The target is the bacterial translation repressor RelE: MSYTVVLTNPAKKQIRKLPRSVQEQIIFMLEGLSEDPRPYHSTKLVGHQTAWRIKVGQYRVIYDIFDAELVVSVVRAAHRREVYR

The starting antibody Fv, with heavy (H:) and light (L:) chains each numbered sequentially and unprefixed residues belonging to the target, is: VH: EVQLQESGPGLAKPSQTLSLTCSVTGSSITDDRWNWIRKFPGNKLEYMGYISDSGRTYYNPSLKSQISITRDTSKNHYYLQLNSVTTEDTATYYCARLGGGRTTMDVWGTGTTVTVSS VL: DIVLTQSPASLPVSLGQRATISCRASKSLEEYGFYMLHWYQQKPGQPPKPLIYLASILASGVPARFSGSGSGTDFTLNIHPVEEEDAATYYCQHRFNRDTTFGGGTKLEIK

Structure prediction before any mutation:
Amino acid sequence: MSYTVVLTNPAKKQIRKLPRSVQEQIIFMLEGLSEDPRPYHSTKLVGHQTAWRIKVGQYRVIYDIFDAELVVSVVRAAHRREVYR
Amino acid sequence: EVQLQESGPGLAKPSQTLSLTCSVTGSSITDDRWNWIRKFPGNKLEYMGYISDSGRTYYNPSLKSQISITRDTSKNHYYLQLNSVTTEDTATYYCARLGGGRTTMDVWGTGTTVTVSS
Amino acid sequence: DIVLTQSPASLPVSLGQRATISCRASKSLEEYGFYMLHWYQQKPGQPPKPLIYLASILASGVPARFSGSGSGTDFTLNIHPVEEEDAATYYCQHRFNRDTTFGGGTKLEIK
């Protein structure tokens, strides 16, 4: 059973602005989410029904998991100082 | 700093099992993804498969009935076994690392040539 | 599953000229807004090394005379100006998750 990983348009734009090495690391991590959307090092966001976070260096990737649809929707990717704005 | 080196028999006979070793220094094979690739006469590359950081394997479907990839973490080696070889398995065999967080295979061994002939 | 077709198979070129190498995929290589198509260079007597990743990004240490472009199913490696040290075989590669496929290679020769 695998999840479809999709990116919102804002998330795509945010990722394009990140350093190239971070873009590469995010691609690698997103490949993993299709098989396991809740890897050991991921964190569920407090106060949210579906939102989860993974760290990539100083950057954070925020995504929603929709188990009924088998969808992971990546909604934000930014530096840790900016991701909570 | 990370170095990979293949070793193997050089020659094999048809129907035998080919066994190759990749010796890894400068990194643990319990990190990253460790691959086998071969280059045929005529310069075509064929991806053969990998063993992952956790020891899970993947094999090219065209080879799945012949191929086995294993490792010995205490020696920091990983291995290729190819059963029932034919002259069509004559190639230069490479081991290569796919680093975690990377999209390309960045470190390769120098290659070992195996000729399969009677 | 995915087939990569490179052309030409052999490419003789004069020093200082432009070399253009094509890689065509049997289906779109777009994932997550990126093209999962990479280029490797293999010089005689050496293993392959990464040249370009994600269609257009130069690997570390690769000179600016190399460039990659393309989208969807059609990708191009350009070398301009060609220098003597560029004599090599060039491979495109698709890799996404467990799937890995190489193109047939293009041998660049300096005439």

All structures and binding effects described here are predicted by computation, and none has been measured in a laboratory.

## Step 1: L:Phe96

What happens with L:p.Phe96Lys, which replaces a CDR-L3 ring resting against the target's Glu31? Predicted affinity is essentially unchanged, and the starting design remains the current lead. The lysine finds no stable partner despite its positive charge. L:Asn97 loses its backbone hydrogen bond to Glu31, while H:Thr103 and L:Tyr32 gain contact with Ile27, which may compensate.

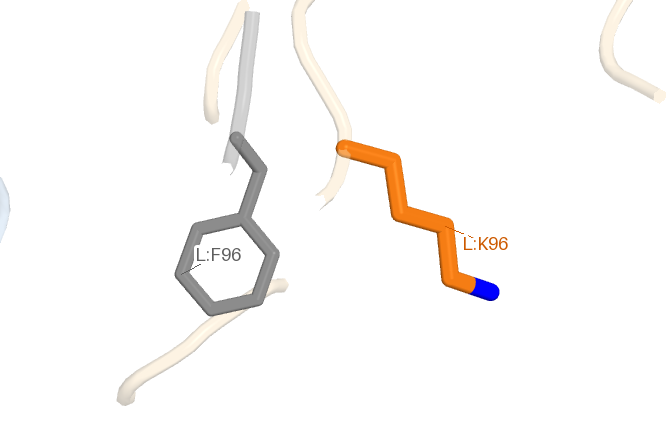
L:p.Phe96Lys, with the old binder overlaid on the new pose and no target residue near enough to draw; close-ups show old side chains in gray, new ones in orange and target residues in blue. Here and below, any dashes link polar atoms that lie close in one sampled model; only those that persist from model to model count as bonds in the text.

## Step 2: L:Tyr32

In CDR-L1, L:Tyr32 lies against Val5, Leu7 and Leu30. How does L:p.Tyr32Val fare? It is predicted to diminish binding sharply and is dropped. The variant cannot be placed reliably on the target. Valine is hydrophobic, but probably too short to cover this patch as a ring does.

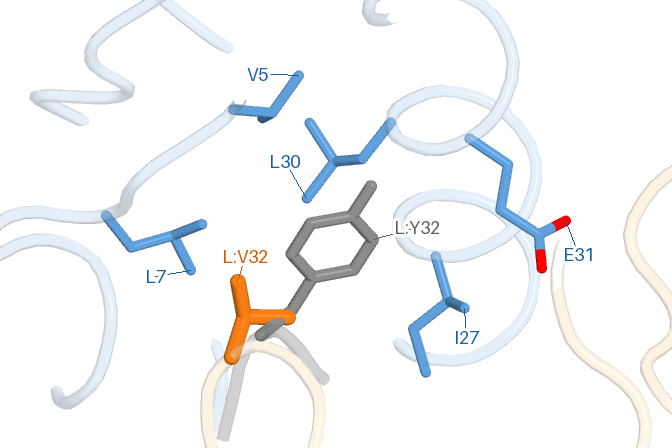
L:p.Tyr32Val overlaid on the earlier pose, with Val5, Leu7, Ile27, Leu30 and Glu31.

## Step 3: H:Gly101

What does H:p.Gly101Ser do to a CDR-H3 position that only grazes Glu24, Gln25 and Phe28? Predicted affinity falls, so the glycine stays. Serine just brushes Glu24, and that glutamate loses its salt bridge with H:Arg102 and its hydrogen bonds with H:Thr103. H:Arg102 now meets Phe28, and L:Tyr53 hydrogen-bonds to Glu24, apparently without making up the loss. The loop may need glycine's backbone freedom.

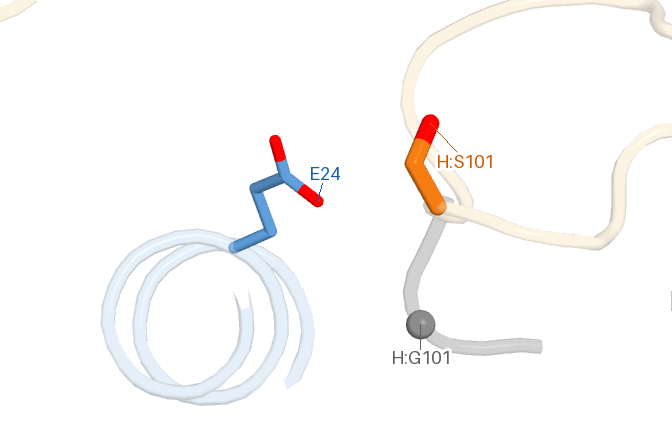
H:p.Gly101Ser beside Glu24, with the old binder overlaid on the new pose.

## Step 4: H:Gly100

The neighbouring H:Gly100 makes only glancing contact with Phe28. What follows from H:p.Gly100Ser? The substitution is predicted to boost binding, and this design becomes the current lead. Serine settles against Phe28, although L:Asn97 loses its backbone hydrogen bond to Glu31. A small side chain probably fills space that glycine leaves empty.

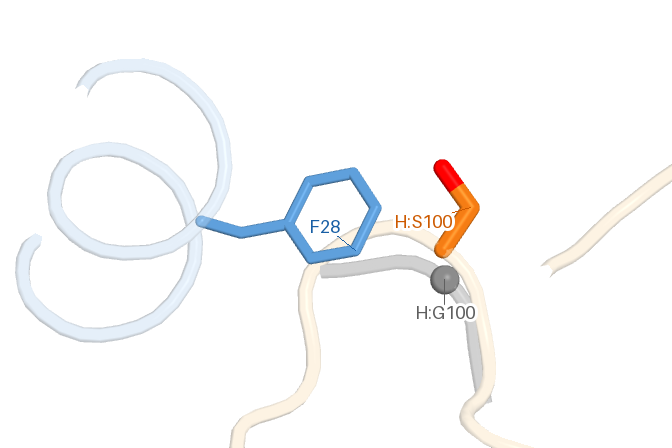
H:p.Gly100Ser beside Phe28.

## Step 5: H:Thr103

H:Thr103, also in CDR-H3, rests against Glu24 and hydrogen-bonds to it through both backbone and side chain. What is the effect of H:p.Thr103Asn? Predicted affinity falls steeply, and threonine is retained. No dependable model of the complex emerges. Asparagine can also donate hydrogen bonds, but its longer, flat amide probably cannot reproduce the geometry of threonine's hydroxyl.

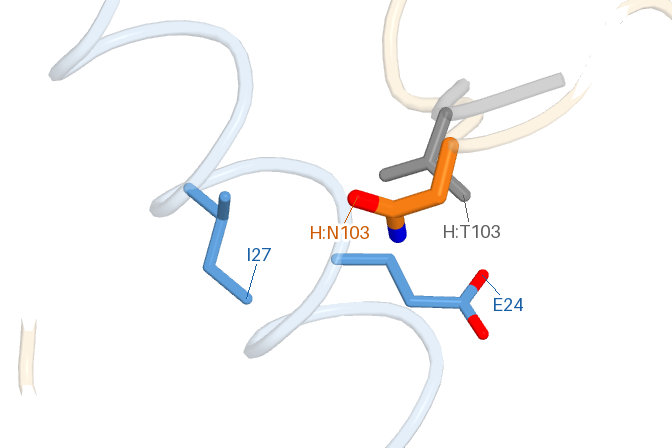
H:p.Thr103Asn with Glu24 and Ile27.

## Step 6: L:Met36

How does the design respond to L:p.Met36Arg, at a CDR-L1 position touching Ile27? The substitution is expected to reduce affinity and is set aside. Arginine keeps the Ile27 contact and forms a salt bridge with Glu31, while H:Arg33 reaches Phe28 and Glu31. However, H:Thr103 loses its hydrogen bonds to Glu24, which may cost more than the new contacts return.

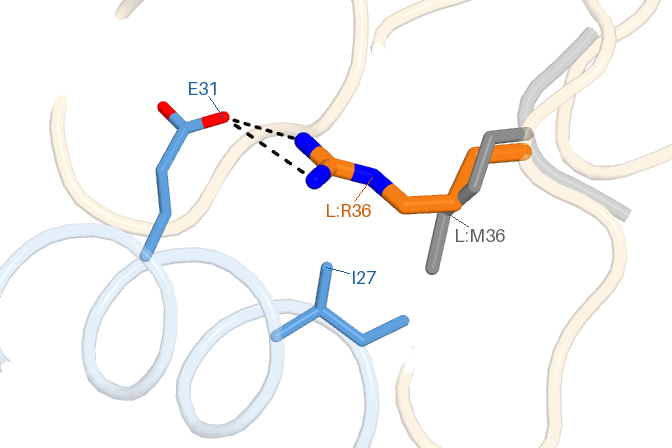
L:p.Met36Arg with Ile27 and Glu31.

## Step 7: L:Tyr32

What comes of L:p.Tyr32Phe, which removes the hydroxyl from the ring contacting Val5, Leu7 and Leu30? Predicted affinity rises, and the substitution joins H:Ser100 in the current lead. Phenylalanine covers the same residues, L:Phe96 regains contact with Glu31, and the L:Asn97 backbone hydrogen bond returns. Taken with the valine result, this suggests that the patch prefers a large, wholly nonpolar side chain.

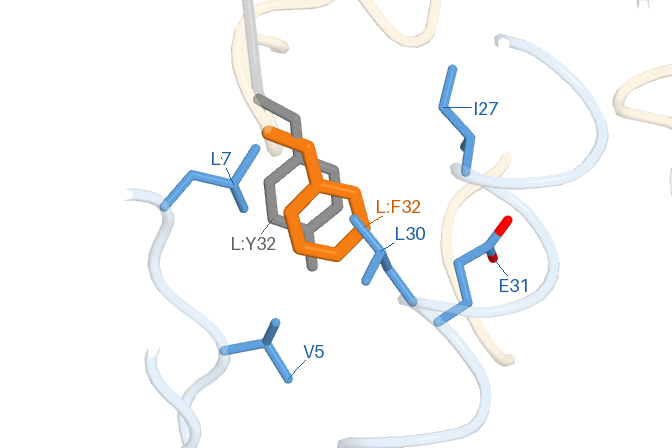
L:p.Tyr32Phe with Val5, Leu7, Ile27, Leu30 and Glu31.

## Step 8: L:Phe96

With L:Phe96 against Glu31 again, what does L:p.Phe96Leu bring? It is predicted to diminish binding, so phenylalanine stays. Leucine still touches Glu31. The contacts do not explain why it fares worse when lysine, in an earlier design, lost that contact at no apparent cost.

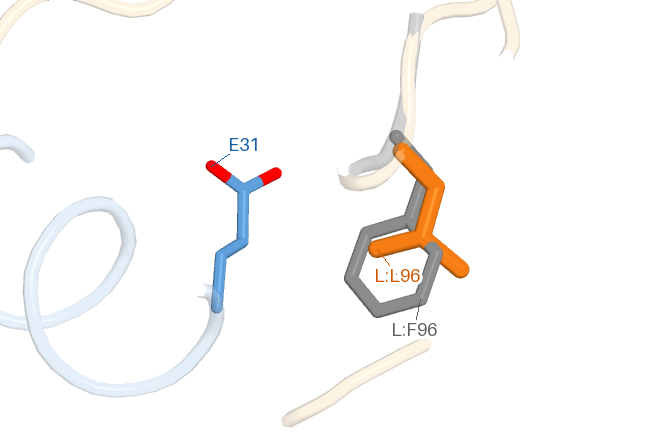
L:p.Phe96Leu beside Glu31.

## Step 9: L:Tyr53

The framework residue L:Tyr53 leans on Glu24. Does L:p.Tyr53Phe make a difference? Predicted affinity holds steady, and the current lead stands. Phenylalanine maintains the Glu24 contact, while H:Thr103 and L:Phe32 pick up Ile27. The tyrosine hydroxyl seems to contribute little.

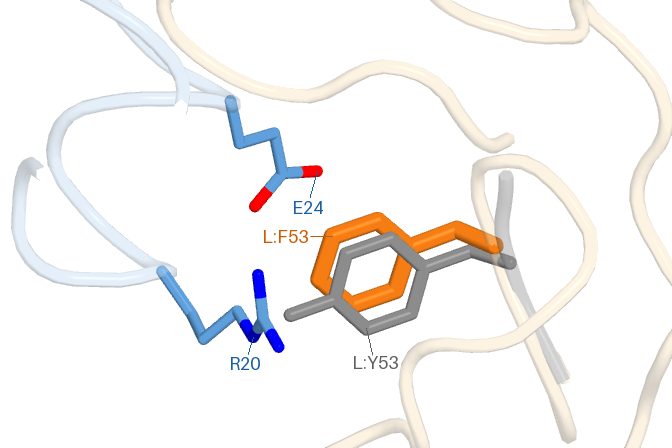
L:p.Tyr53Phe with Arg20 and Glu24.

## Step 10: L:Asn97

In CDR-L3, L:Asn97 hydrogen-bonds to Glu31 through its backbone. What results from L:p.Asn97Phe? Binding is predicted to stay about the same, and the substitution is not carried forward. The hydrogen bond survives, as suits an interaction made by the main chain. The ring also reaches Glu35, but that contact appears to add little.

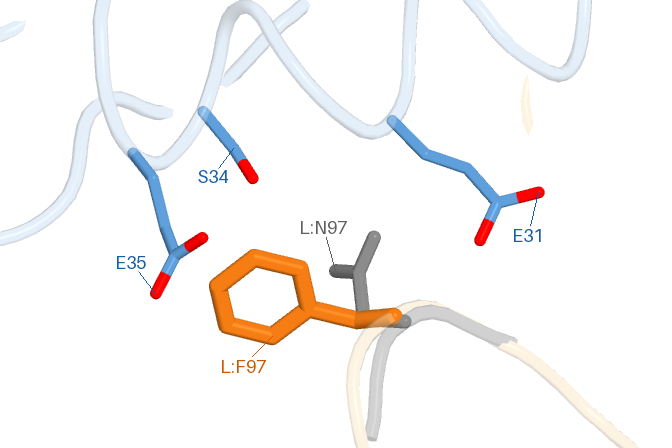
L:p.Asn97Phe with Glu31, Ser34 and Glu35.

## Step 11: L:Asn97

And what about L:p.Asn97Ile, replacing the same asparagine with its backbone bond to Glu31? This substitution is expected to enhance affinity and enters the current lead. Isoleucine preserves the bond and also nestles against Glu31 itself. Its compact, branched shape may fit the glutamate's carbon stem better than a ring does, or help steady the loop.

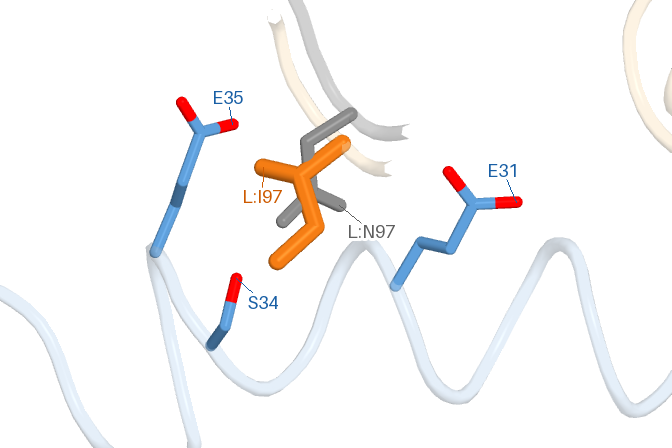
L:p.Asn97Ile with Glu31, Ser34 and Glu35.

## Step 12: H:Gly99

H:Gly99 in CDR-H3 only skims Phe28. How does H:p.Gly99Leu turn out? Predicted affinity hardly moves, so glycine remains. Leucine makes no lasting contact with the target, although H:Arg102 gains packing against Glu24 and L:Ile97 against Glu35. The added bulk probably sits outside the interface.

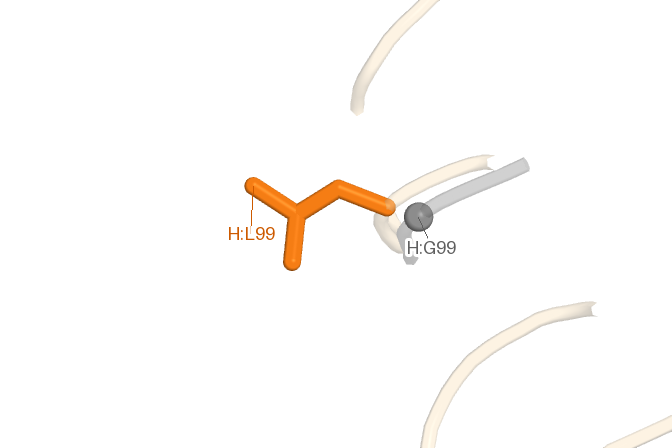
H:p.Gly99Leu, with no target residue near enough to draw.

## Step 13: H:Gly101

What happens when H:p.Gly101Pro replaces the glycine lying lightly along Glu24, Gln25 and Phe28? It is expected to reduce affinity and is not kept. Proline presses against Glu24, but the H:Arg102 salt bridge and H:Thr103 backbone hydrogen bond to that residue disappear, as does the H:Ser100 contact with Phe28. H:Arg102, L:Phe32 and L:Ile97 gain packing elsewhere. As with serine, restricting this backbone seems to disturb the hold on Glu24.

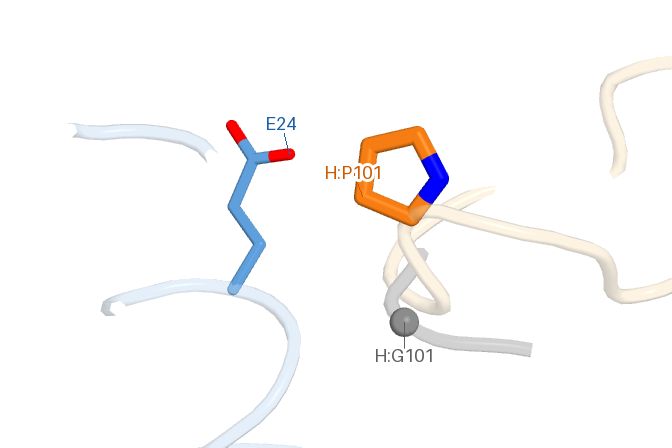
H:p.Gly101Pro beside Glu24, with the old binder overlaid on the new pose.

## Step 14: L:Arg95

L:Arg95 in CDR-L3 forms a salt bridge with Glu31. What does L:p.Arg95Tyr do? Predicted affinity falls a long way, and arginine stays. Tyrosine scarcely reaches Glu31, and L:Ile97 loses its backbone hydrogen bond there, though H:Thr103 gains contact with Ile27. The charge pair probably anchors this loop in a way a neutral ring cannot.

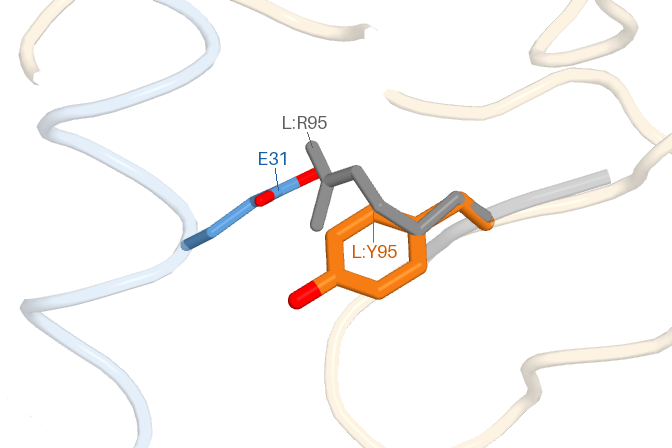
L:p.Arg95Tyr beside Glu31.

## Step 15: L:Met36

How does L:p.Met36Asp compare with the methionine resting on Ile27? It is predicted to diminish binding greatly, leaving the current lead in place. Aspartate gives up Ile27 and puts a negative charge near Glu31, whose backbone hydrogen bond from L:Ile97 is lost. Repulsion is a likely cause. Since arginine also fared poorly, an uncharged side chain seems best suited here.

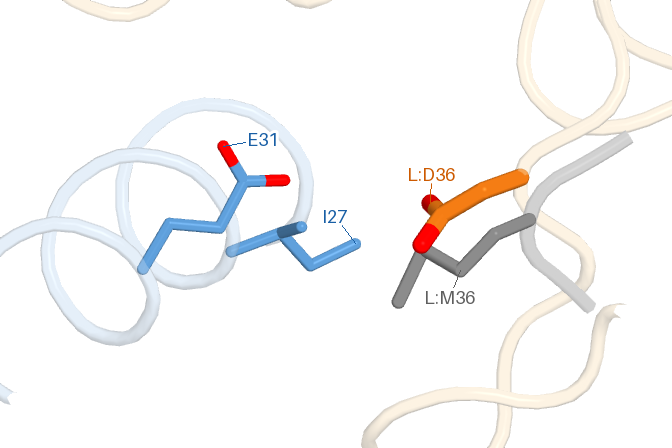
L:p.Met36Asp with Ile27 and Glu31.

## Step 16: H:Ser100

H:Ser100 sits against Phe28. What is the outcome of H:p.Ser100Trp? Predicted affinity stays level, and serine is retained. Tryptophan touches both Phe28 and Met29, and L:Phe32 gains contact with Glu31. There is evidently room for bulk, but reaching Phe28 may be what matters, and serine already does so.

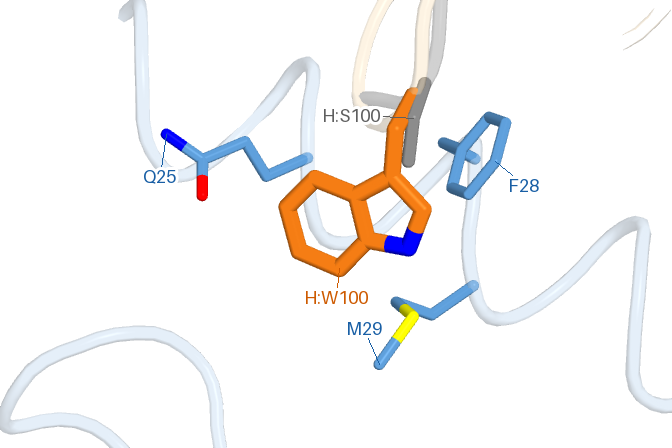
H:p.Ser100Trp with Gln25, Phe28 and Met29.

## Step 17: L:Gly33

The backbone of L:Gly33 in CDR-L1 hydrogen-bonds to Arg16. What follows from L:p.Gly33Leu? The substitution is expected to reduce affinity severely and is discarded. Leucine contacts Leu7, Lys12 and Arg16, but the hydrogen bond is gone, L:Phe32 loses Leu7, and L:Phe34 loses Arg16. The new side chain probably crowds its aromatic neighbours out of position.

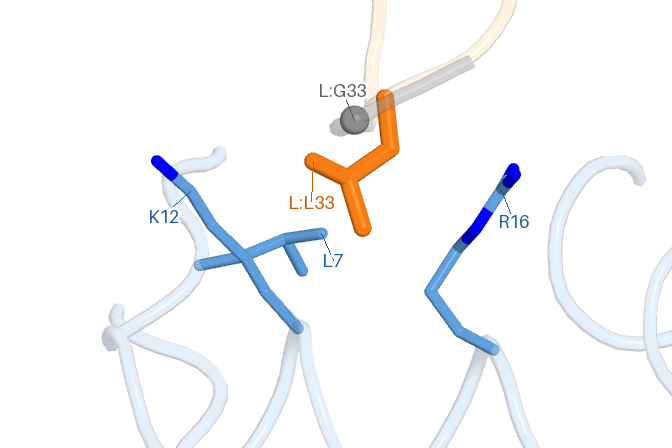
L:p.Gly33Leu with Leu7, Lys12 and Arg16.

## Step 18: L:Tyr53

What does L:p.Tyr53Val change, where the tyrosine ring meets Glu24? No appreciable shift in affinity is predicted, so tyrosine stays. Valine still touches Glu24, H:Thr103 gains Ile27, and L:Phe32 gains Ile27 and Glu31. Together with the phenylalanine result, this suggests that neither the hydroxyl nor the ring is essential.

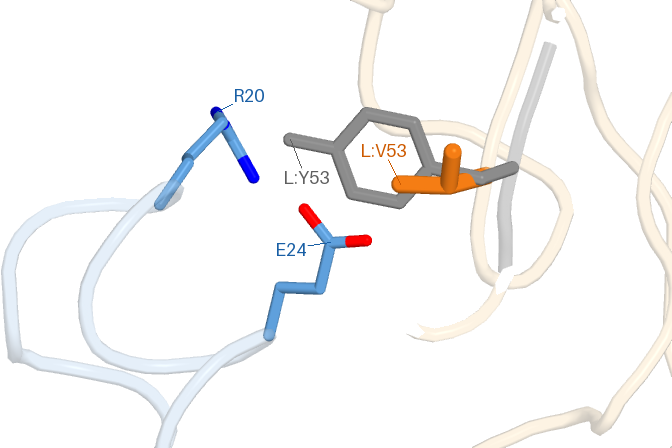
L:p.Tyr53Val with Arg20 and Glu24.

## The resulting design

The best design overall carries H:p.Gly100Ser, L:p.Tyr32Phe and L:p.Asn97Ile. Its interface is modelled with confidence, and it is predicted to bind far better than the starting antibody.

Its sequence is: VH: EVQLQESGPGLAKPSQTLSLTCSVTGSSITDDRWNWIRKFPGNKLEYMGYISDSGRTYYNPSLKSQISITRDTSKNHYYLQLNSVTTEDTATYYCARLGSGRTTMDVWGTGTTVTVSS VL: DIVLTQSPASLPVSLGQRATISCRASKSLEEFGFYMLHWYQQKPGQPPKPLIYLASILASGVPARFSGSGSGTDFTLNIHPVEEEDAATYYCQHRFIRDTTFGGGTKLEIK

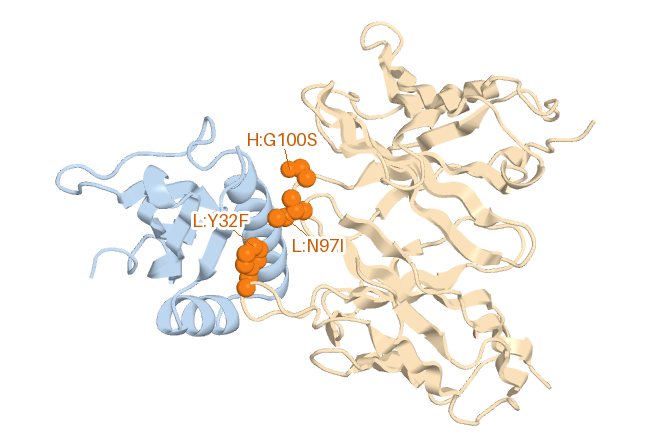
The whole final complex, with the target in pale blue, the binder in pale orange and the side chains that differ from the start as orange spheres.

## What RelE wants from a binder

The predictions favor precise polar contacts with Glu24 and Glu31, combined with nonpolar cover nearby. At Glu24, that means the H:Arg102 salt bridge and the H:Thr103 hydrogen bonds, apparently supported by a flexible H:Gly101. At Glu31, it means a positive charge at L:95 and a backbone hydrogen bond from L:97, where isoleucine does best of the residues tried. Phenylalanine is preferred to leucine at L:96, and L:Arg98 adds a modelled salt bridge with Glu35.

The hydrophobic patch of Val5, Leu7 and Leu30 favors a nonpolar ring at L:32. Next to it, L:Gly33 bonds to Arg16 and seems to leave room for L:Phe34, which covers Ile15, Arg16, Gln23 and Ile27. Ile27 also meets L:Leu54 and the uncharged L:Met36. Phe28 favors a side chain at H:100, and a small one is enough. H:99 and L:53 tolerate the substitutions tried, without predicted gain.

The predictions argue against shrinking L:32, adding bulk at L:33, placing either charge at L:36, or replacing H:Gly101, H:Thr103 or L:Arg95. Extra contacts are not expected to help when they displace the bonds to Glu24, Glu31 or Arg16.